The target was UPF0358 protein MW0995 from Staphylococcus aureus.

Target sequence: MAKQATMKNAALKQLTKDADEILHLIKVQLDNLTLPSCPLYEEVLDTQMFGLQKEVDFAVKLGLVDREDGKQIMLRLEKELSKLHEAFTLV

Starting antibody Fv, numbered sequentially along each chain: VH: QITLKESGPTLVKPTQTLTLTCTFSGFSLDEYFVAVSWIRQPPGKALEWLASIDYRDNKYNNPSLKSRLTVTKDTSKNQVVLTMTNMDPVDTATYYCARALVGPTGSLIFFVWGQGTLVTVSS VL: DIQMTQSPSSLSTSVGDRVTITCRASQGVYEYLAWYQQKPGKAPKLLIYAADILASGVASRFSGSGSGTDFTFTISSLQPEDVATYFCQQSDDSYVTFGQGTKLEIK

Folding the sequences together gives this model.
């Protein structure tokens, strides 16, 4: 019981930390829209978002993270990513 | 300026195969997180999503129509092609293509739409 | 198959009034919900995505809220140019369905 609860807390904390790092990358680009989108930057975001989705999927399959919490982690990033891509299509 | 335009026949006979082309400008399907989708709207009725193809070559189809639909892309021509087999008068609709943002889970938001093309299925 | 049910199916009200349209999903779609405006003979236009994010260039009188199964779209002060049909759209897991629409008219 305590070991499982400790593992679930650690899993959610680690996924949240990983998500916050990606969120920081997105927000930095949103704050600097005057620079052209760098193809390498978009490739890094694509790789990081895909990787995080796989981490979330794994944690949910193991019962370490609830599906709702996993969706909320990804949704927070997808909201900011959507704003970024909308901003680039207007430039 | 992002634009999309649907082209193809406006009249097809029942049982024929419909082929529609979406030609777009102002973006490429090589761009990350981008998809092109097909949506139709029968006169006076709700929108119905048909199919999408994204930057990673993932293809998504409305399950109720999956056996009738094929979506392909030609990135060098900025084109996406929809093929729909065995057309029936109930398939009469305005067909739209749209630029979508696709998330890692495959979520779709349709930011820019073409003007649409009316396809009538009649003898 | 996720069904989206809008209410009301039509609405007639006055310029300056607050308009509220609801959308209910047959199963939870989290916040993967968008709202579109469609004028006669025109393609839909995106207004709101991710339940509550206003699309760029869309007037601030439009707003959205909700999560899970129950979603609300609001026009804080109706303008003459807002006469249109409004649709909700869900896209949880790359499966897309639209609501049947709400026709908005001015008295």
């Amino acid at each position: 019981m305590a070991k499982q609860a400790t593992m679930k807390n650690a899993a959610l904390k680690q996924l949240t930390k990983d998500a916050d790092e990606i969120l920081h990358l997105i927000k930095v680009q949103l704050d600097n829209l005057t620079l052209p989108s760098c193809p390498l930057y978009e490739e890094v975001l694509d790789t990081q978002m895909f990787g995080l989705q796989k981490e979330v999927d794994f944690a949910v399959k193991l019962g370490l993270v609830d599906r709702e919490d996993g969706k909320q982690i990804m949704l927070r990033l997808e909201k900011e990513l959507s704003k970024l891509h909308e901003a680039f299509t207007l430039v | 300026q992002i634009t999309l335009k649907e082209s193809g026949p406006t009249l097809v006979k029942p049982t024929q195969t419909l082929t529609l082309t979406c030609t777009f400008s102002g973006f490429s399907l090589d761009e990350y997180f981008v998809a092109v989708s097909w949506i139709r709207q029968p006169p006076g009725k709700a929108l119905e999503w048909l199919a999408s193809i994204d930057y990673r070559d993932n293809k998504y189809n409305n399950p109720s129509l999956k056996s009738r639909l094929t979506v392909t892309k030609d990135t060098s021509k900025n084109q996406v092609v929809l093929t729909m087999t065995n057309m029936d008068p109930v398939d009469t609709a305005t067909y739209y293509c749209a630029r979508a943002l696709v998330g890692p889970t495959g979520s779709l938001i349709f930011f820019v739409w073409g003007q649409g093309t009316l396809v009538t299925v009649s003898s | 198959d996720i069904q989206m049910t809008q209410s009301p199916s039509s609405l007639s009200t006055s310029v300056g009034d607050r308009v509220t349209i609801t959308c209910r999903a047959s199963q939870g779609v989290y916040e993967y919900l968008a709202w579109y405006q469609q004028k006669p003979g025109k393609a839909p236009k995106l207004l709101i995505y991710a339940a509550d994010i206003l699309a760029s260039g869309v007037a601030s009188r439009f707003s959205g809220s909700g999560s899970g199964t129950d979603f609300t779209f609001t026009i804080s002060s109706l303008q003459p140019e807002d006469v249109a049909t409004y649709f909700c759209q869900q896209s949880d897991d790359s499966y897309v369905t639209f609501g049947q629409g709400t026709k908005l008219e001015i008295k």

All structures and binding outcomes described here were computed predictions, and none was measured.

The first design, heavy R99S + F111R, was neither favored nor disfavored by the calculation relative to the start. In CDR-H3, Phe111 had rested against target Glu86; arginine kept that contact, added a salt bridge and hydrogen-bonded to target Thr89. However, heavy position 99 and Ile2 lost touch with Thr89, so gains and losses may have cancelled. The starting design was kept.

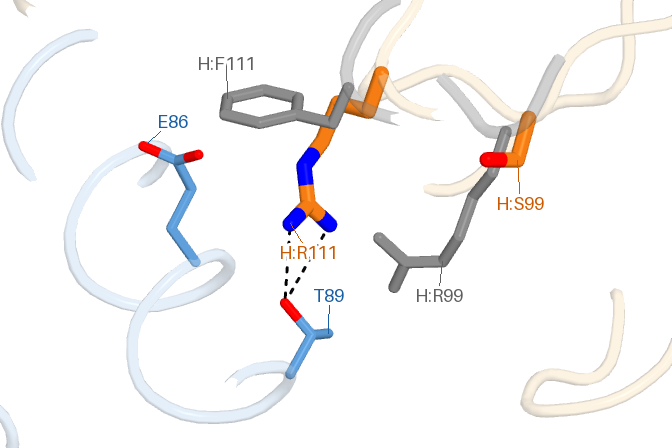
Heavy R99S + F111R near target Glu86 and Thr89, with old side chains in gray, new ones in orange and target residues in blue. In every panel, a dashed line is a polar contact in that particular model; the text follows the consensus of the predictions, so the two can differ.

Heavy F33M + G103N + P104D was strongly disfavored. Phe33 in CDR-H1 had contacted target Leu45, Asp46, Leu81 and His85, whereas methionine reached only Leu81. In CDR-H3, Asp104 gave up most of proline's packing and brought a negative charge near target Asp46. These changes probably outweighed a new hydrogen bond from heavy Asn103 to target Glu78.

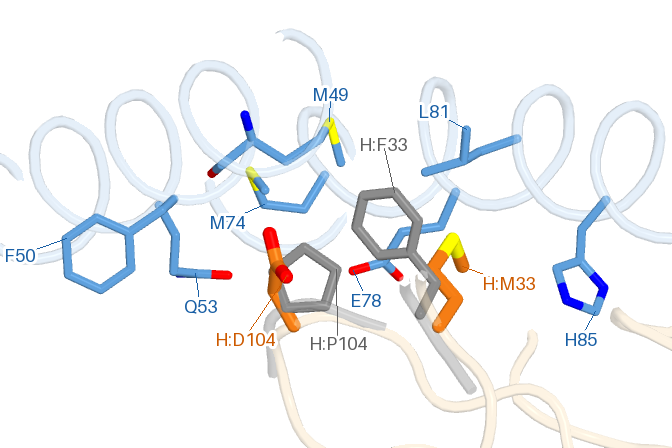
Heavy F33M + P104D with target Met49, Gln53, Met74, Glu78, Leu81 and His85.

Heavy Y32F + V36M with light I53T was slightly favored and became the best design so far. Heavy Phe32 retained tyrosine's contacts with target Glu42, Glu43 and Asp46, and heavy Met36 made no steady contact. Light Thr53 kept target Lys83 but lost Lys79. The benefit may have been indirect, since heavy Thr105 gained packing against target Met74 and hydrogen bonds to Glu78.

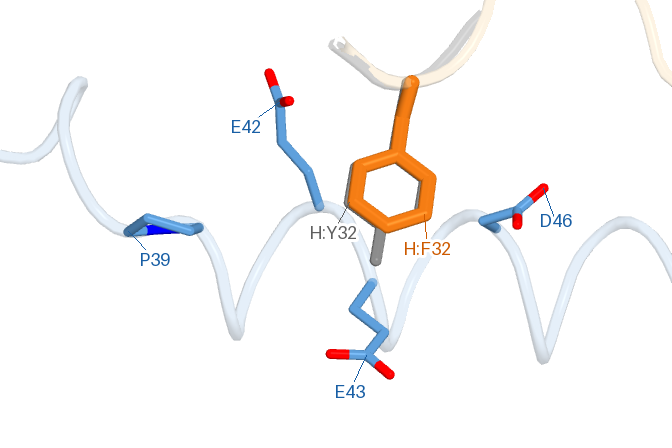
Heavy Y32F beside target Pro39, Glu42, Glu43 and Asp46.

Heavy R99Y + F111N with light E31L was strongly disfavored by the calculation. Previously, heavy Phe111 had lain against target Glu86, heavy Arg99 had grazed target Thr89, and light Glu31 had touched target Leu75. The mutated antibody could not be placed reliably on the target, so contacts offered no explanation.

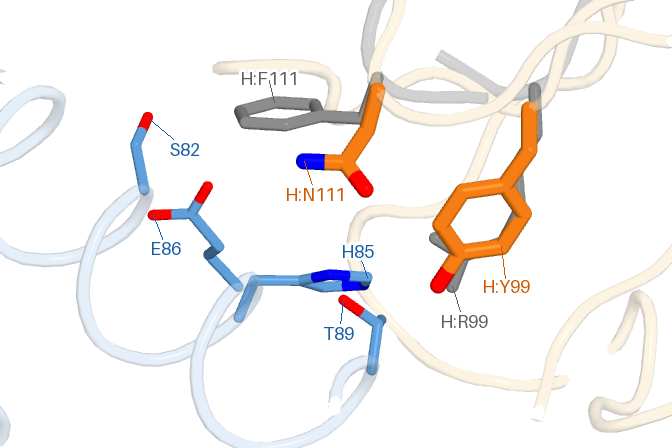
Heavy R99Y + F111N with target Ser82, His85, Glu86 and Thr89.

Heavy F33N + R99Y with light Y49N + T53D was also strongly disfavored and gave no dependable binding geometry. It removed heavy Phe33, which had met target Leu45, Asp46 and Leu81, and light framework Tyr49, which had hydrogen-bonded to target Glu86 and the Lys83 backbone. Losing these aromatic side chains was a plausible cause, though not an isolated one.

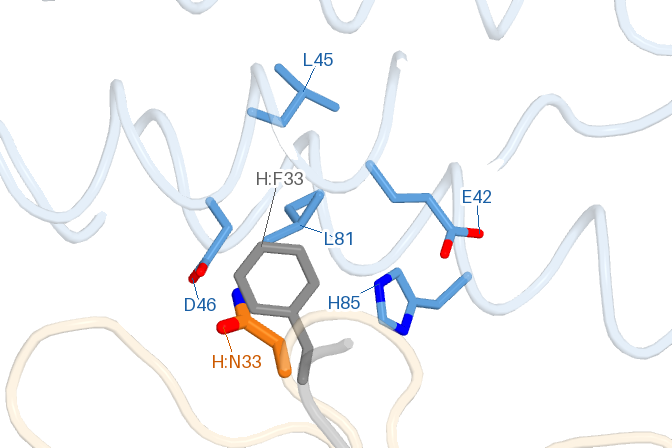
Heavy F33N among target Glu42, Leu45, Asp46, Leu81 and His85.

Heavy T105Y with light Y30E + D52A was disfavored. Heavy Tyr105 reached target Gln53 and Asp57 but gave up threonine's hydrogen bonds to Glu78. Light Glu30 put a like charge beside target Glu68, where tyrosine had packed, and light Ala52 lost the salt bridge to target Lys79. Poorer polar and charge matching probably contributed.

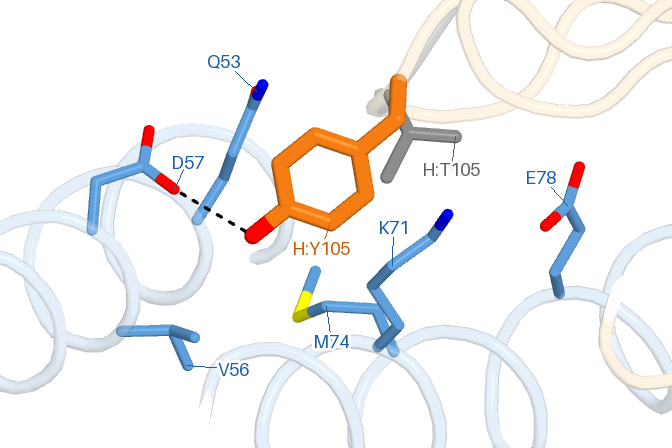
Heavy T105Y with target Gln53, Asp57, Met74 and Glu78.

Heavy R56H with light A50E + S56N was strongly disfavored by the calculation. In CDR-H2, His56 reduced a salt bridge with target Asp46 to a hydrogen bond. In CDR-L2, Glu50 added a hydrogen bond to target Ser82, and Asn56 added contact with target Leu90. The lost charge pair, together with reduced packing by heavy Pro104 and Thr105, may have mattered more than these additions.

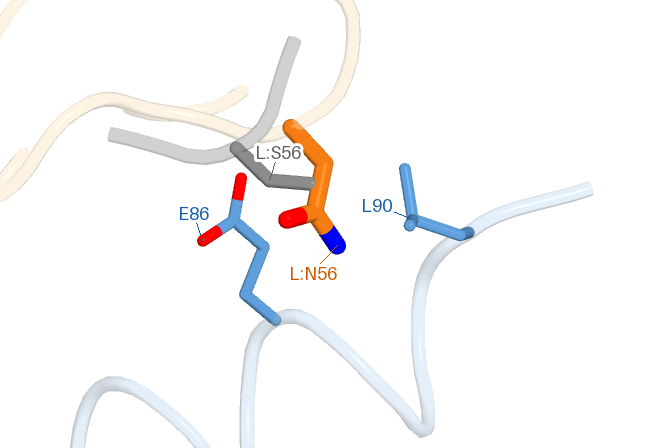
Light S56N beside target Glu86 and Leu90.

With heavy F32P + G103L, the design was slightly favored by the calculation, and both mutations were carried forward. Pro32 kept contact with target Glu42 and Asp46 but not Glu43. Leu103 packed against target Glu78, which glycine had only brushed. That added surface and a new hydrogen bond from heavy Arg99 to target Thr89 may have offset losses that included the bond from heavy Ser107 to Glu78.

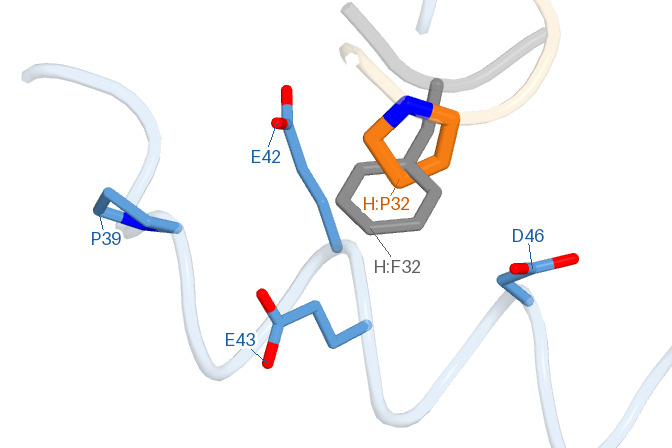
Heavy F32P beside target Pro39, Glu42, Glu43 and Asp46.

Heavy V34Y + L101R with light Y30N + S56R was strongly disfavored. Heavy Leu101 had contacted target Ser82 and His85, light Tyr30 had covered target Glu68 and Lys71, and light Ser56 had made a backbone hydrogen bond with target Glu86. No trustworthy complex emerged, leaving the responsible mutation unidentified.

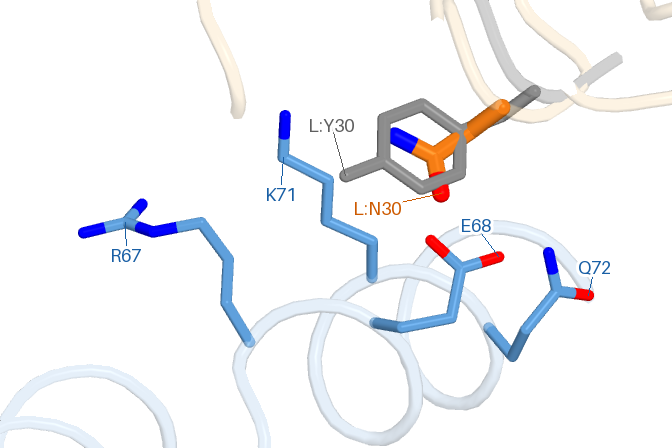
Light Y30N with target Arg67, Glu68, Lys71 and Gln72.

Heavy L101M with light T53I + Y95T was favored and became the best design so far. In CDR-H3, Met101 preserved leucine's contacts with target Ser82 and His85 and extended to Leu81, as a longer, flexible nonpolar side chain can. Restored light Ile53 regained target Lys79, while light Thr95 made no steady contact. Fuller packing was a likely contributor, alongside a new hydrogen bond from light Tyr30 to target Glu68.

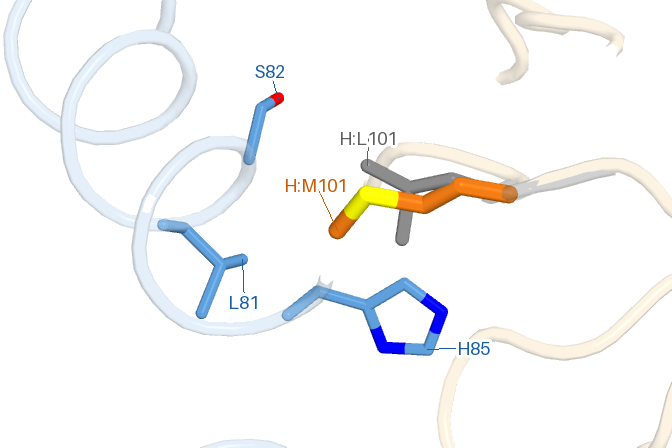
Heavy L101M with target Leu81, Ser82 and His85.

Heavy E31K + L108F with light L33F + D92L was slightly favored by the calculation and was retained. Heavy Lys31 only grazed target Glu42, though a positive charge may have suited that acidic region. Neither new phenylalanine contacted the target steadily, and light Leu92 gave up a salt bridge to target Lys71. Heavy Arg99 gained packing against target His85, but the contacts did not clearly explain the result.

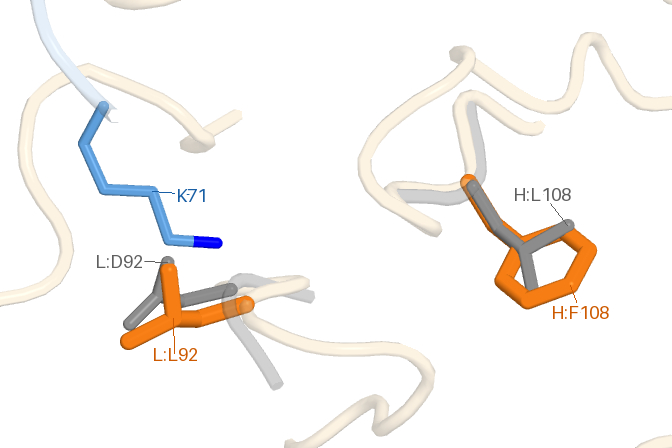
Heavy L108F and light D92L, shown with target Lys71.

When heavy D30S + M36V + M101I was combined with light S94G, the calculation disfavored the design. Of these positions, only heavy 101 touched the target steadily, and isoleucine held His85 while losing Leu81 and Ser82. Its shorter, branched side chain probably lacked methionine's reach. Heavy Arg99 also lost its hydrogen bond to target Thr89.

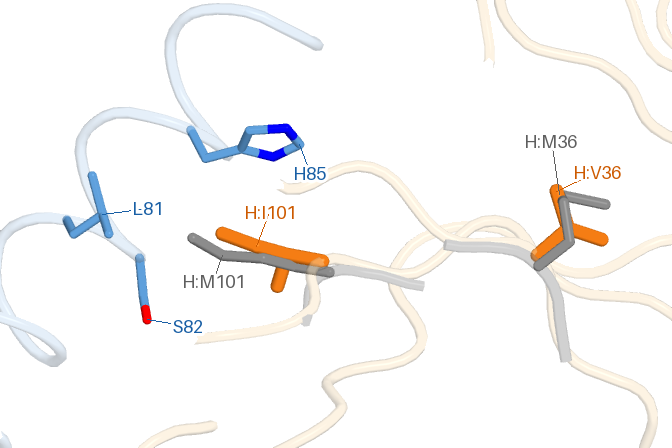
Heavy M36V + M101I with target Leu81, Ser82 and His85.

Light Y32V + S56F came out about level with the best design so far and was not adopted. In CDR-L1, Val32 kept target Leu75 but lost tyrosine's packing and hydrogen bond with Glu78. In CDR-L2, Phe56 kept the backbone hydrogen bond with target Glu86 and added Ala87 and Val91. New nonpolar contact may have balanced the loss.

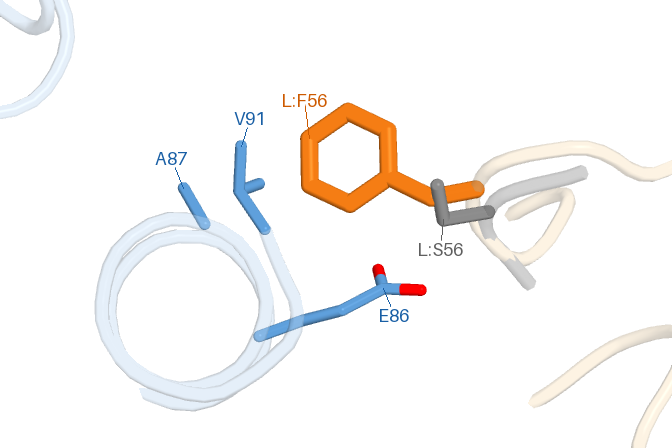
Light S56F with target Glu86, Ala87 and Val91.

Heavy P32H + I109K + F111K was disfavored. His32 added a hydrogen bond to target Asp46, and Lys109 only skimmed the surface. Lys111 formed a salt bridge with target Glu86 but lost phenylalanine's contact with Leu90. Heavy Ile2 also lost Leu90, and heavy Arg99 lost target His85, suggesting that the new polar contacts did not repay the disruption nearby.

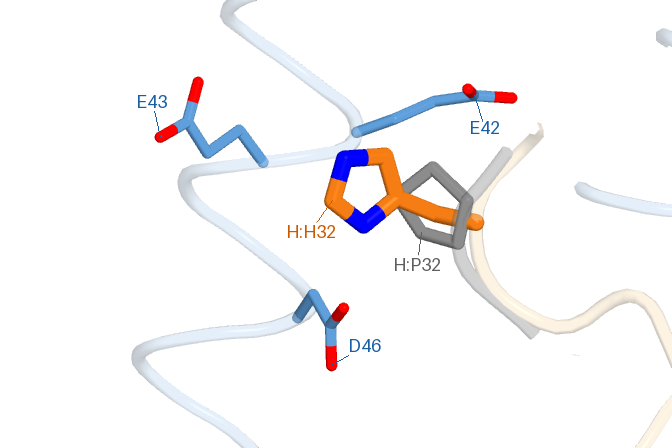
Heavy P32H beside target Glu42, Glu43 and Asp46.

Heavy Y55R + R99T with light A55E was disfavored by the calculation. Heavy Arg55 exchanged tyrosine's packing and hydrogen bond at target Asp46 for salt bridges to Glu43 and Asp46. Heavy Thr99, however, lost arginine's contacts with target His85, Thr89 and Leu90, and light Glu55 placed a negative charge near target Glu86. Either cost could have outweighed the new charge pairs.

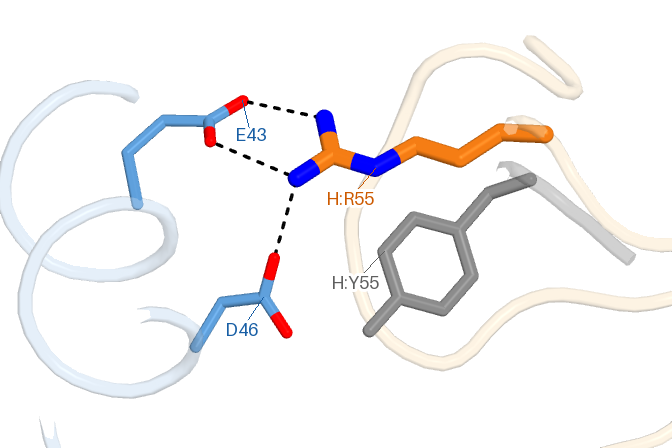
Heavy Y55R with target Glu43 and Asp46.

Heavy K31E + M101L + L103N gave a design that the calculation disfavored. Leu101 lost methionine's contact with target Leu81, and Glu31 lost lysine's marginal contact with target Glu42. Asn103 still packed against target Glu78. The result again suggested that reaching Leu81 helped, although the charge reversal or the polar asparagine could also have contributed.

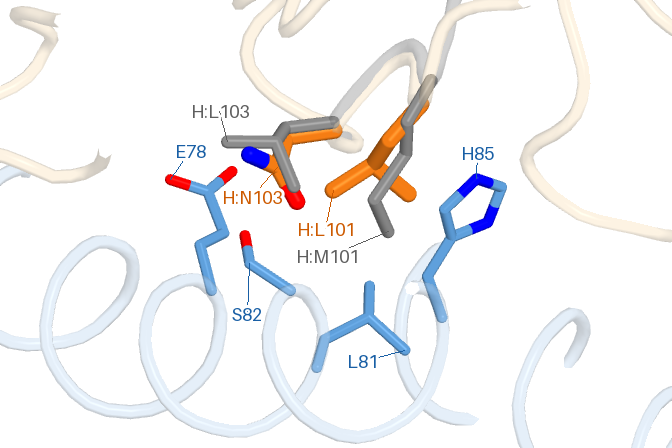
Heavy M101L + L103N with target Glu78, Leu81, Ser82 and His85.

The best design overall carried heavy E31K + Y32P + V36M + L101M + G103L + L108F and light L33F + D92L + Y95T. It was strongly favored over the start, and its interface was predicted with confidence.

Final sequence: VH: QITLKESGPTLVKPTQTLTLTCTFSGFSLDKPFVAMSWIRQPPGKALEWLASIDYRDNKYNNPSLKSRLTVTKDTSKNQVVLTMTNMDPVDTATYYCARAMVLPTGSFIFFVWGQGTLVTVSS VL: DIQMTQSPSSLSTSVGDRVTITCRASQGVYEYFAWYQQKPGKAPKLLIYAADILASGVASRFSGSGSGTDFTFTISSLQPEDVATYFCQQSLDSTVTFGQGTKLEIK

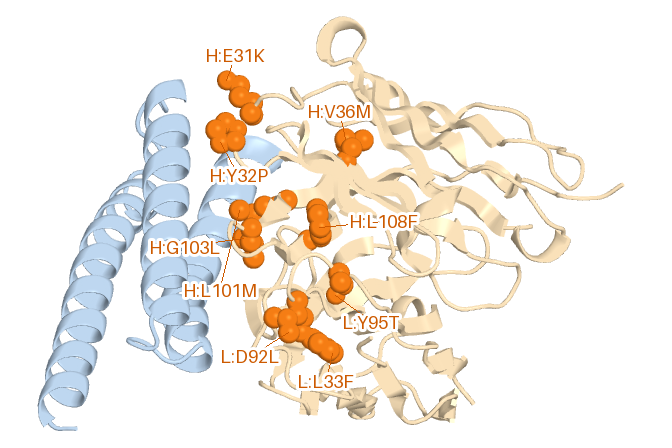
The final complex, with the target in pale blue, the binder in pale orange and side chains that differ from the start as orange spheres.

On this helical surface, the predictions favored close packing by CDR-H3 with matched charges around it, although no mutation was tested alone. The preferred CDR-H3 had a long nonpolar methionine at 101 reaching target Leu81, leucine at 103 against target Glu78, and proline at 104 against target Met49. Heavy Thr105 supplied hydrogen bonds to target Glu78, and heavy Arg99 to target His85 and Thr89. Aromatic side chains carried much of the remaining interface: heavy Phe33 at target Leu81, heavy Phe111 and light Tyr49 at target Glu86, and light Tyr30 at target Glu68 and Lys71. Target Asp46 was matched by heavy Tyr55 and Arg56, target Lys79 by light Glu31 and Asp52, and target Lys71 by light Asp93.

The predictions went against designs that put acidic side chains near target Asp46, Glu68 or Glu86, shortened heavy Met101, or replaced heavy Phe33, heavy Arg56 or light Tyr30. Designs that added salt bridges while giving up other contacts brought no predicted gain. The calculation instead favored extending nonpolar contact around target Glu78 and Leu81 while keeping the charge pairs at Asp46 and Lys79.